# A minibinder on the β-strand face of a ubiquitin-like domain

The surface covered by this binder consisted of β-strands and their flanking loops, with hydrophobic side chains lying among prolines, histidines and basic residues. It belonged to a ubiquitin-like domain-containing protein from Blepharisma stoltei, and the binder was a helical protein of 93 residues. All structures and outcomes here came from computation, and no affinity was measured.

Target sequence: MASVCFIFPNSSQKLEAEISGELTIRSVKQDLLSKRWPQDQISREKVDSLRFFCMGKELQDDQKLRDYSLPDTNVPIPIHVHIIKTSITRPESHGDGKWCCSCQMF

Starting binder: SKEEQFNLRELFSKYGIILRNWRDSDLREDASKDFGNTAKDAKSPKIRKIAAALKKELKNAKSAEEFADGFIAVMDKFGVKKPFLEFIDKYLN

In silico complex, binder last:
Amino acid sequence: MASVCFIFPNSSQKLEAEISGELTIRSVKQDLLSKRWPQDQISREKVDSLRFFCMGKELQDDQKLRDYSLPDTNVPIPIHVHIIKTSITRPESHGDGKWCCSCQMF
Amino acid sequence: SKEEQFNLRELFSKYGIILRNWRDSDLREDASKDFGNTAKDAKSPKIRKIAAALKKELKNAKSAEEFADGFIAVMDKFGVKKPFLEFIDKYLN
């Protein structure tokens, strides 16, 4: 178990959590979105993907938290969350609702 | 303090994020907002002053190198250059 603190953009509130180092980063992102998403953030339905940064490095989805060199202290490890939003475009979507393979069929 | 240690690591992490992703203006904008929030909300006056200075350095820097130089100067000014260089060596090499 690792004590982490998720730092979200545009929020003064931080989310502390205990995360198994055996979980993949992909699983941690899915858990954050499904179970722990802060109410003061954008709606989870508008989130295309998340980028995690820890100790200056981007965390890769297929790796585990324990695969990174993390501080071994009793202070929570900061994880910066960068939110990649879906295209915001559905208010005017009648005109462009069917473009190429990039159409965001969520 | 534990809170100051957390805040310094948070700020040092932003150095790595910004320098490794200098061309990503969204990440620089997020960092600028995070510095601003810390400058307003951190309990330590020292941390608030550091964050405010870093926000100004990020706003004014024209290149990753200018930002890196400005960041280090702020660390030196506030007496945290040694732990910052140790952070770079351990986590950002």

Each variant carried one replacement and was compared with the working design, meaning the best design up to that point.

## Helix 5 and the edges of the interface

The first variant was Y91→L in binder helix 5. The tyrosine had rested against target M55, S69, L70 and P71, with a backbone hydrogen bond to target K57. The variant was predicted to bind far worse. It could not be placed reliably on the target, which suggested that leucine was a poor substitute for the broad aromatic ring.

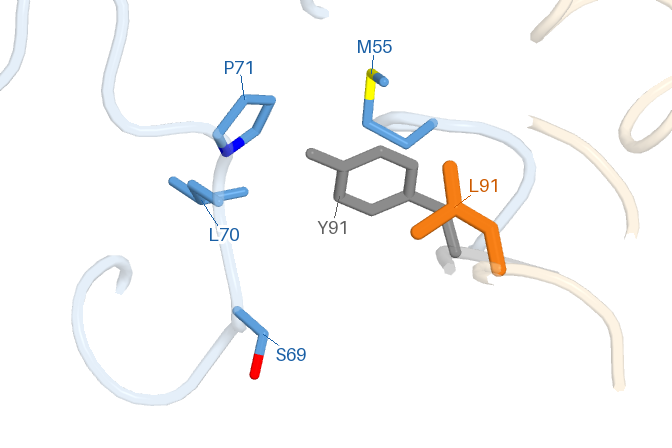
Binder Y91→L beside target M55, S69, L70 and P71, with the old side chain in gray, the new one in orange and target residues in blue. Each close-up shows one of several predicted models, with close polar atoms joined by dashes; only those that persist from model to model count as bonds in the text.

In binder helix 2, N37→L replaced an asparagine that only grazed target S11. This was predicted to be severely damaging. Leucine found no stable partner, and binder Y91 lost its contacts with target K57, S69 and L70. The binder may have shifted as a whole, since the local contacts did not explain so large an effect.

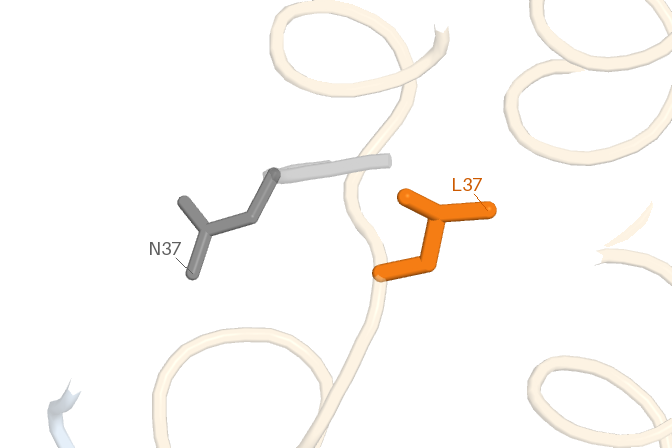
Binder N37→L, with the earlier binder superimposed on the new pose and no target residue near enough to draw.

At the start of binder helix 1, K2→F put an aromatic ring in place of a lysine lying against target N74 and V75. It was predicted to be tolerated, with no real change, and was not kept. Phenylalanine met the same residues, so its greater hydrophobicity apparently added nothing.

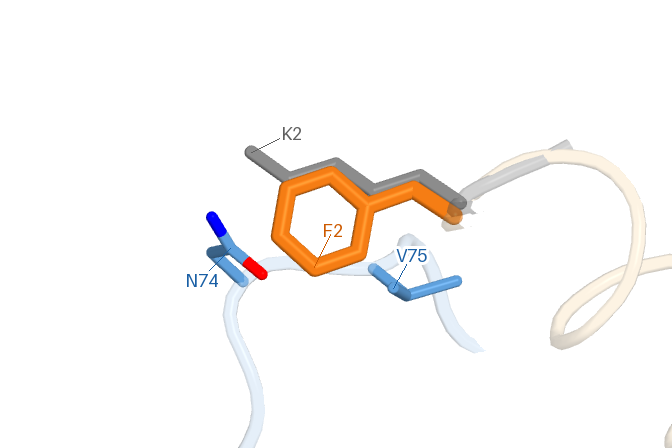
Binder K2→F next to target N74 and V75.

N37→S gave a smaller polar side chain to the binder position that brushed target S11. This variant was predicted to bind worse. Serine made no lasting contact, and although binder D41 reached target S12, binder S13 lost its hydrogen bond to target G56, and binder Y91 lost target K57 and S69. As leucine had also fared badly, asparagine's particular length and amide group may have mattered.

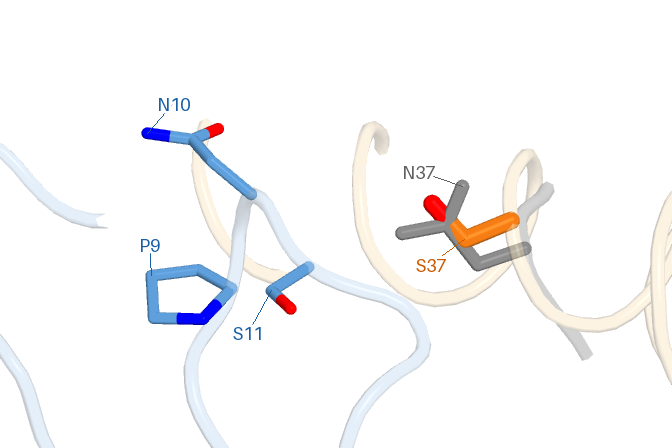
Binder N37→S near target P9, N10 and S11.

## Around target P9, H82 and P71

D30→L removed an aspartate in binder helix 2 that leaned on target P9 and hydrogen-bonded to target H82. Binding was predicted to be much worse, and no dependable arrangement of the complex emerged. Leucine has roughly aspartate's shape but cannot accept a side-chain hydrogen bond, making the lost link to histidine a likely cause.

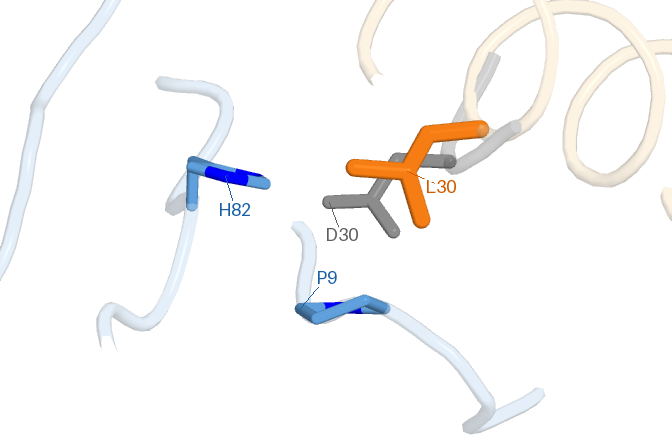
Binder D30→L with target P9 and H82.

D30→I exchanged the same binder aspartate, the partner of target P9 and H82, for a β-branched residue. It too was predicted to be highly damaging. Isoleucine kept the proline contact but lost the histidine bond. New contacts along helix 1, including a hydrogen bond from binder K14 to target H80, did not compensate. Both replacements pointed to a need for a polar group here.

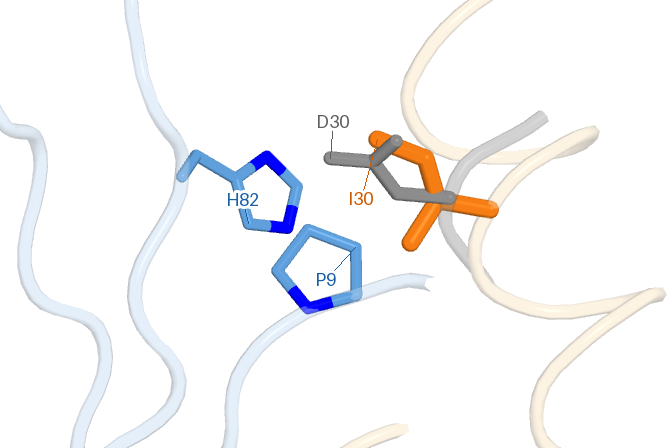
Target P9 and H82 around binder D30→I.

With Y91→H, a smaller ring replaced the binder tyrosine that spanned target M55, S69, L70 and P71. The variant was predicted to bind worse. Histidine retained only target M55 and P71, and the hydrogen bonds to target K57 and G56 disappeared. The penalty was milder than leucine's, perhaps because a flat ring preserved part of the fit.

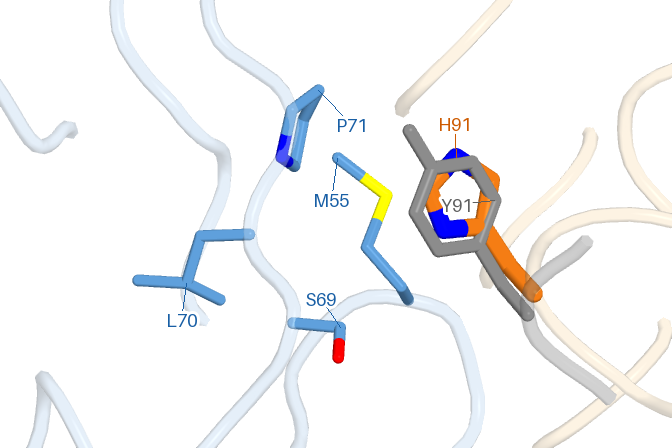
Binder Y91→H against target M55, S69, L70 and P71.

## Helix 1 along target V75 and P78

K2→A trimmed away the binder lysine beside target N74 and V75. This was predicted to be advantageous, and the variant became the working design. Alanine only skimmed target V75, and binder Y91 lost target S69, so the contacts did not account for the gain. Possibly both lysine and phenylalanine were bulkier than suited this edge.

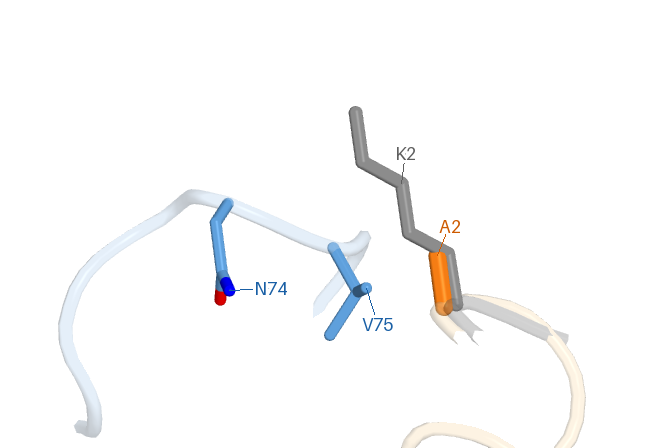
Binder K2→A alongside target N74 and V75.

F6→K introduced a charge where the binder's phenylalanine covered target C5, I7, K14, P76 and P78. The prediction was for far worse binding, with no trustworthy bound structure. This patch was largely nonpolar, and lysine probably paid for burying its charge there, close to the target's own K14.

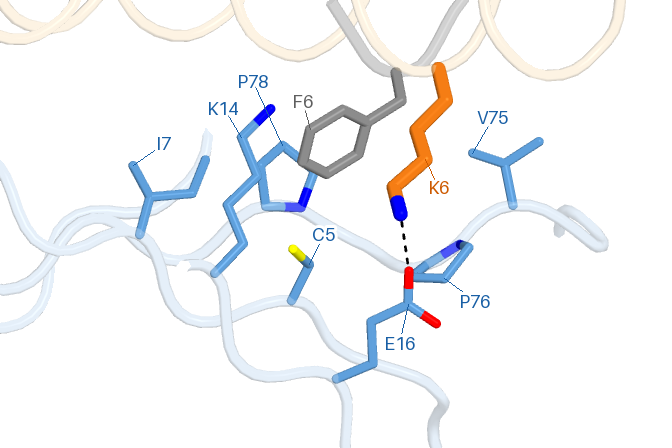
Binder F6→K among target C5, I7, K14, E16, V75, P76 and P78.

Next door, Q5→L replaced a binder glutamine that scarcely reached target V75. The variant was predicted to bind better, and L5 joined A2 in the working design. Leucine settled against the valine and binder Y91 regained target S69, although binder R20 lost a hydrogen bond to the backbone of target G56. An aliphatic surface plausibly suited valine better than an amide did.

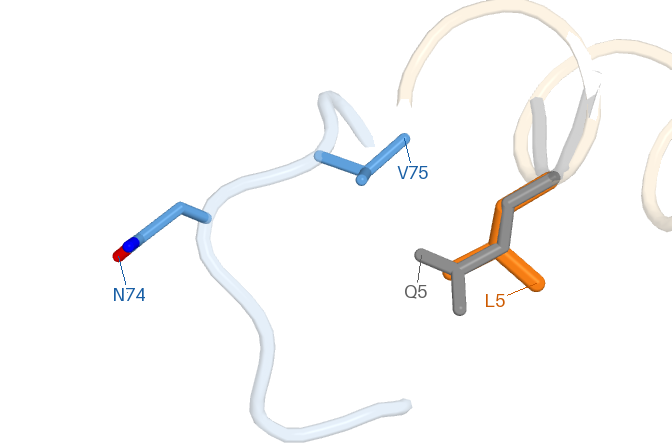
Target N74 and V75 beside binder Q5→L.

E10→I placed a hydrophobic residue where the binder's glutamate lay across target I7 and P78. It was predicted to be very damaging. Isoleucine kept those neighbors and added target H80, but binder F6 lost target I7 and P78, and binder R9 also lost that proline. Branching near the backbone may have crowded out the surrounding packing.

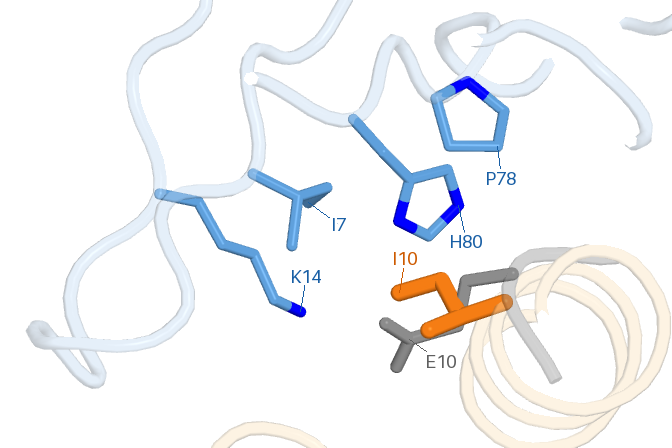
Binder E10→I with target I7, K14, P78 and H80.

## Across target M55, F53 and H80

Y91→G removed the entire binder side chain that covered target M55, S69, L70 and P71. The variant was predicted to bind much worse, and its position on the target was uncertain. Together with leucine and histidine, this suggested that the site needed a large ring. Glycine may also have loosened the helix.

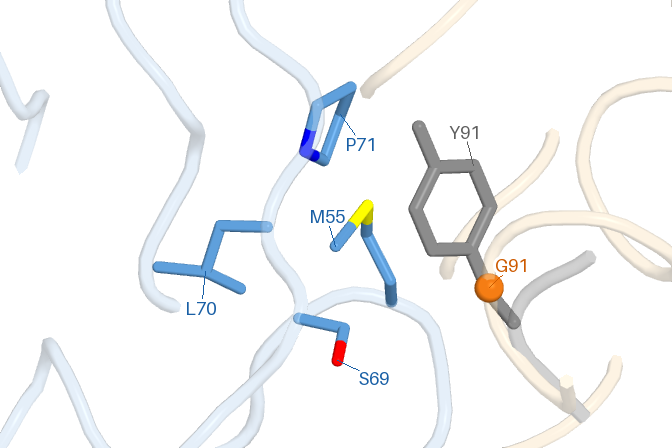
Target M55, S69, L70 and P71 around binder Y91→G.

In binder helix 2, L27→F enlarged a leucine seated against target F53 and H82. Far worse binding was predicted. The ring kept both partners and reached target R51, but that arginine's salt bridge with binder D24 vanished, as did the contact of binder D34 with target P9. The extra bulk seemed to have disrupted a useful charge pair.

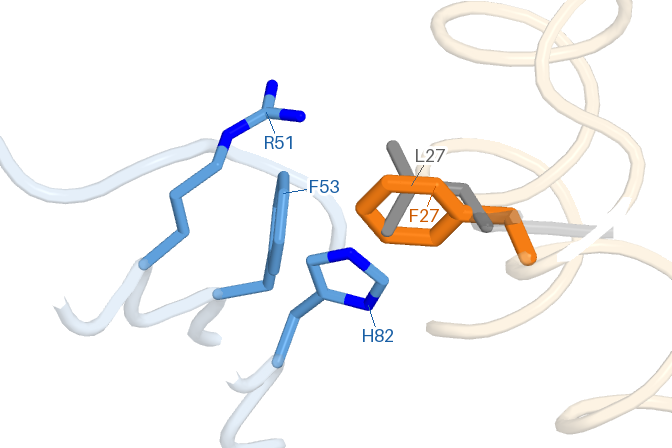
Binder L27→F beside target R51, F53 and H82.

R9→V shortened a binder arginine that touched target M55, P71 and P78 and hydrogen-bonded to target T73. This was predicted to be strongly damaging. Valine held target M55 and P78 but no longer reached P71 or T73. Nearby contacts rearranged, and a new salt bridge from binder E10 to target K14 did not make up the loss. Arginine's length and polar tip were probably both useful.

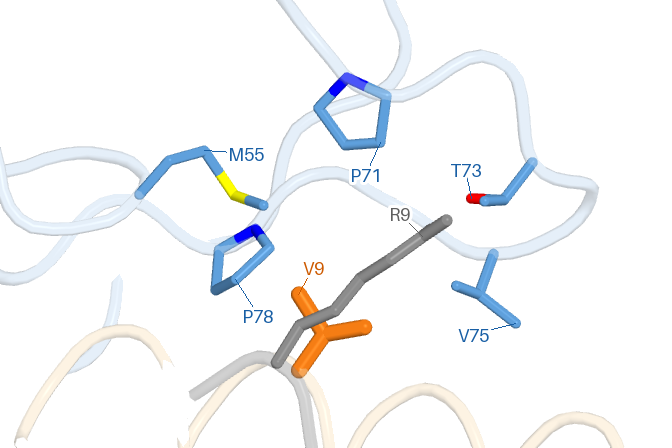
Binder R9→V among target M55, P71, T73, V75 and P78.

K14→W put an indole in place of the binder lysine resting on target H80. The variant was predicted to bind better and became the working design, retaining A2 and L5. Tryptophan both lay against the histidine and hydrogen-bonded to it. Binder E10 gained packing and a backbone hydrogen bond there, and binder S13 bonded to target G56, while binder I17 lost target H80 and binder K33 lost target N10. A flat ring with a hydrogen-bond donor likely complemented histidine well.

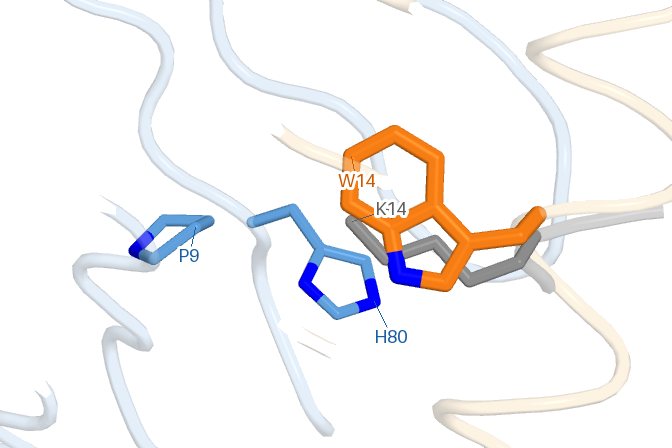
Binder K14→W near target P9 and H80.

## Helices 5 and 1 near the target's loops

F84→L changed a residue in binder helix 5 that had no consistent contact with the target. It was predicted to be tolerated but brought no gain, so it was not adopted. Leucine likewise stayed clear of the target. Binder N21 lost its hydrogen bond to target R51, suggesting that this bond contributed little.

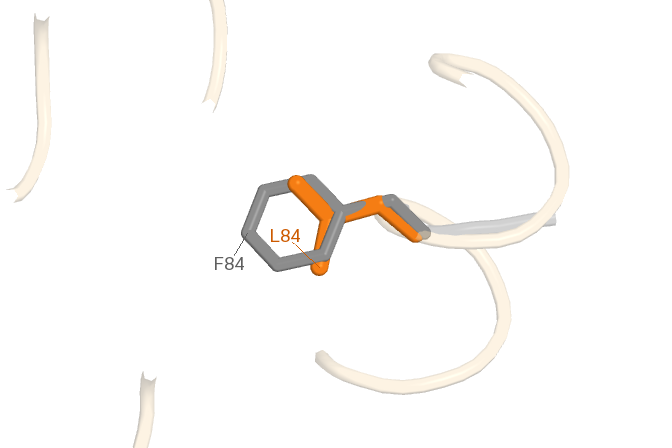
Binder F84→L, with no target residue close enough to show.

R20→E reversed the charge of a binder arginine that, in the current working design, again hydrogen-bonded to the backbone of target G56. Predicted binding was essentially unchanged, and arginine stayed. Glutamate made no persistent contact and binder F6 lost target V75, so both interactions appeared dispensable.

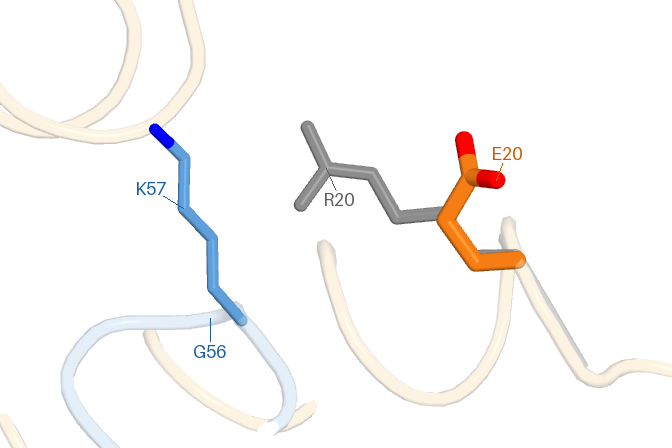
Binder R20→E next to target G56 and K57.

L5→K replaced the binder leucine, by then only lightly touching target V75. The variant was predicted to bind about as well, and leucine was retained. Lysine lay against the valine, presumably using its methylene chain much as leucine used its branched one. The position therefore did not seem to require a wholly nonpolar residue.

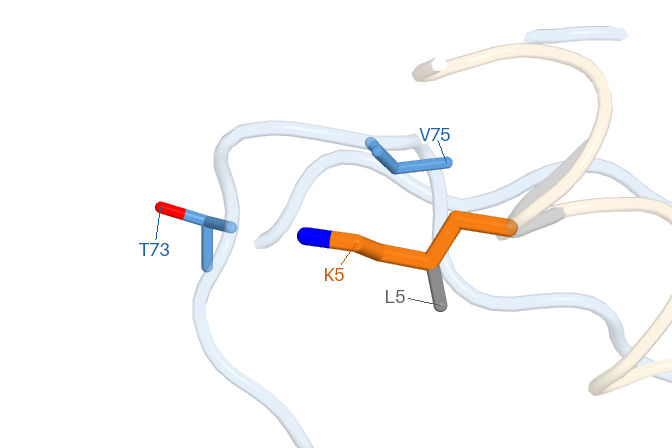
Binder L5→K with target T73 and V75.

F87→I replaced a ring in binder helix 5 that pressed on target M55. This was predicted to be damaging. Isoleucine hardly reached the methionine, and although binder L92 picked up that contact, binder R9 lost its hydrogen bond to target T73. Methionine often packs well against aromatic faces, which may explain the preference for phenylalanine.

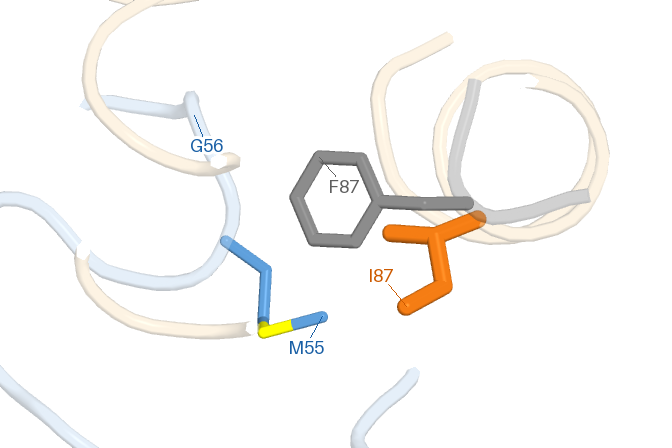
Target M55 and G56 beside binder F87→I.

## The interface as a whole

The best design combined K2→A, Q5→L and K14→W. It was predicted to bind far better than the starting binder, and its interface was modelled with confidence.

Final binder: SAEELFNLRELFSWYGIILRNWRDSDLREDASKDFGNTAKDAKSPKIRKIAAALKKELKNAKSAEEFADGFIAVMDKFGVKKPFLEFIDKYLN

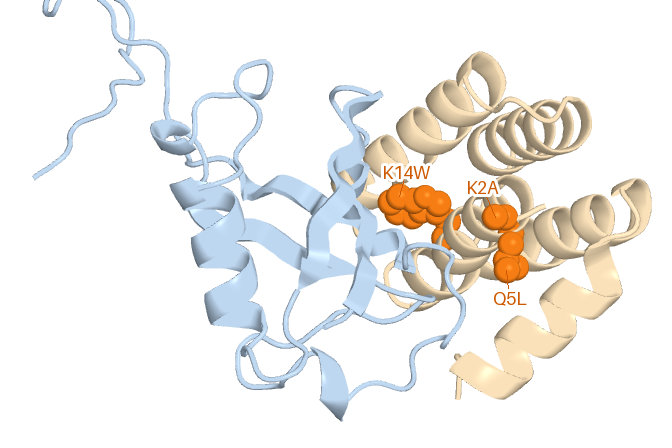
The final complex, with the target in pale blue, the binder in pale orange and the side chains from K2→A, Q5→L and K14→W as orange spheres.

The predictions favored large aromatic residues at the main packing sites: binder F6 over target C5, I7 and P78, binder F87 and Y91 around target M55, and binder W14 against target H80. They also favored polar residues with suitable reach, namely binder R9 for target T73 and binder D30 for target H82, and probably binder D24 for target R51. Binder N37, which hydrogen-bonded to target S12 and the backbone of target P9 in the final model, was preferred to leucine or serine.

At the binder's edge, the predictions preferred a small residue at position 2 and an aliphatic stretch at position 5, while positions 20 and 84 accepted the replacements tried. They argued against shrinking the interface rings, putting lysine at position 6, enlarging L27, or exchanging binder R9, E10 or D30 for branched hydrophobic residues.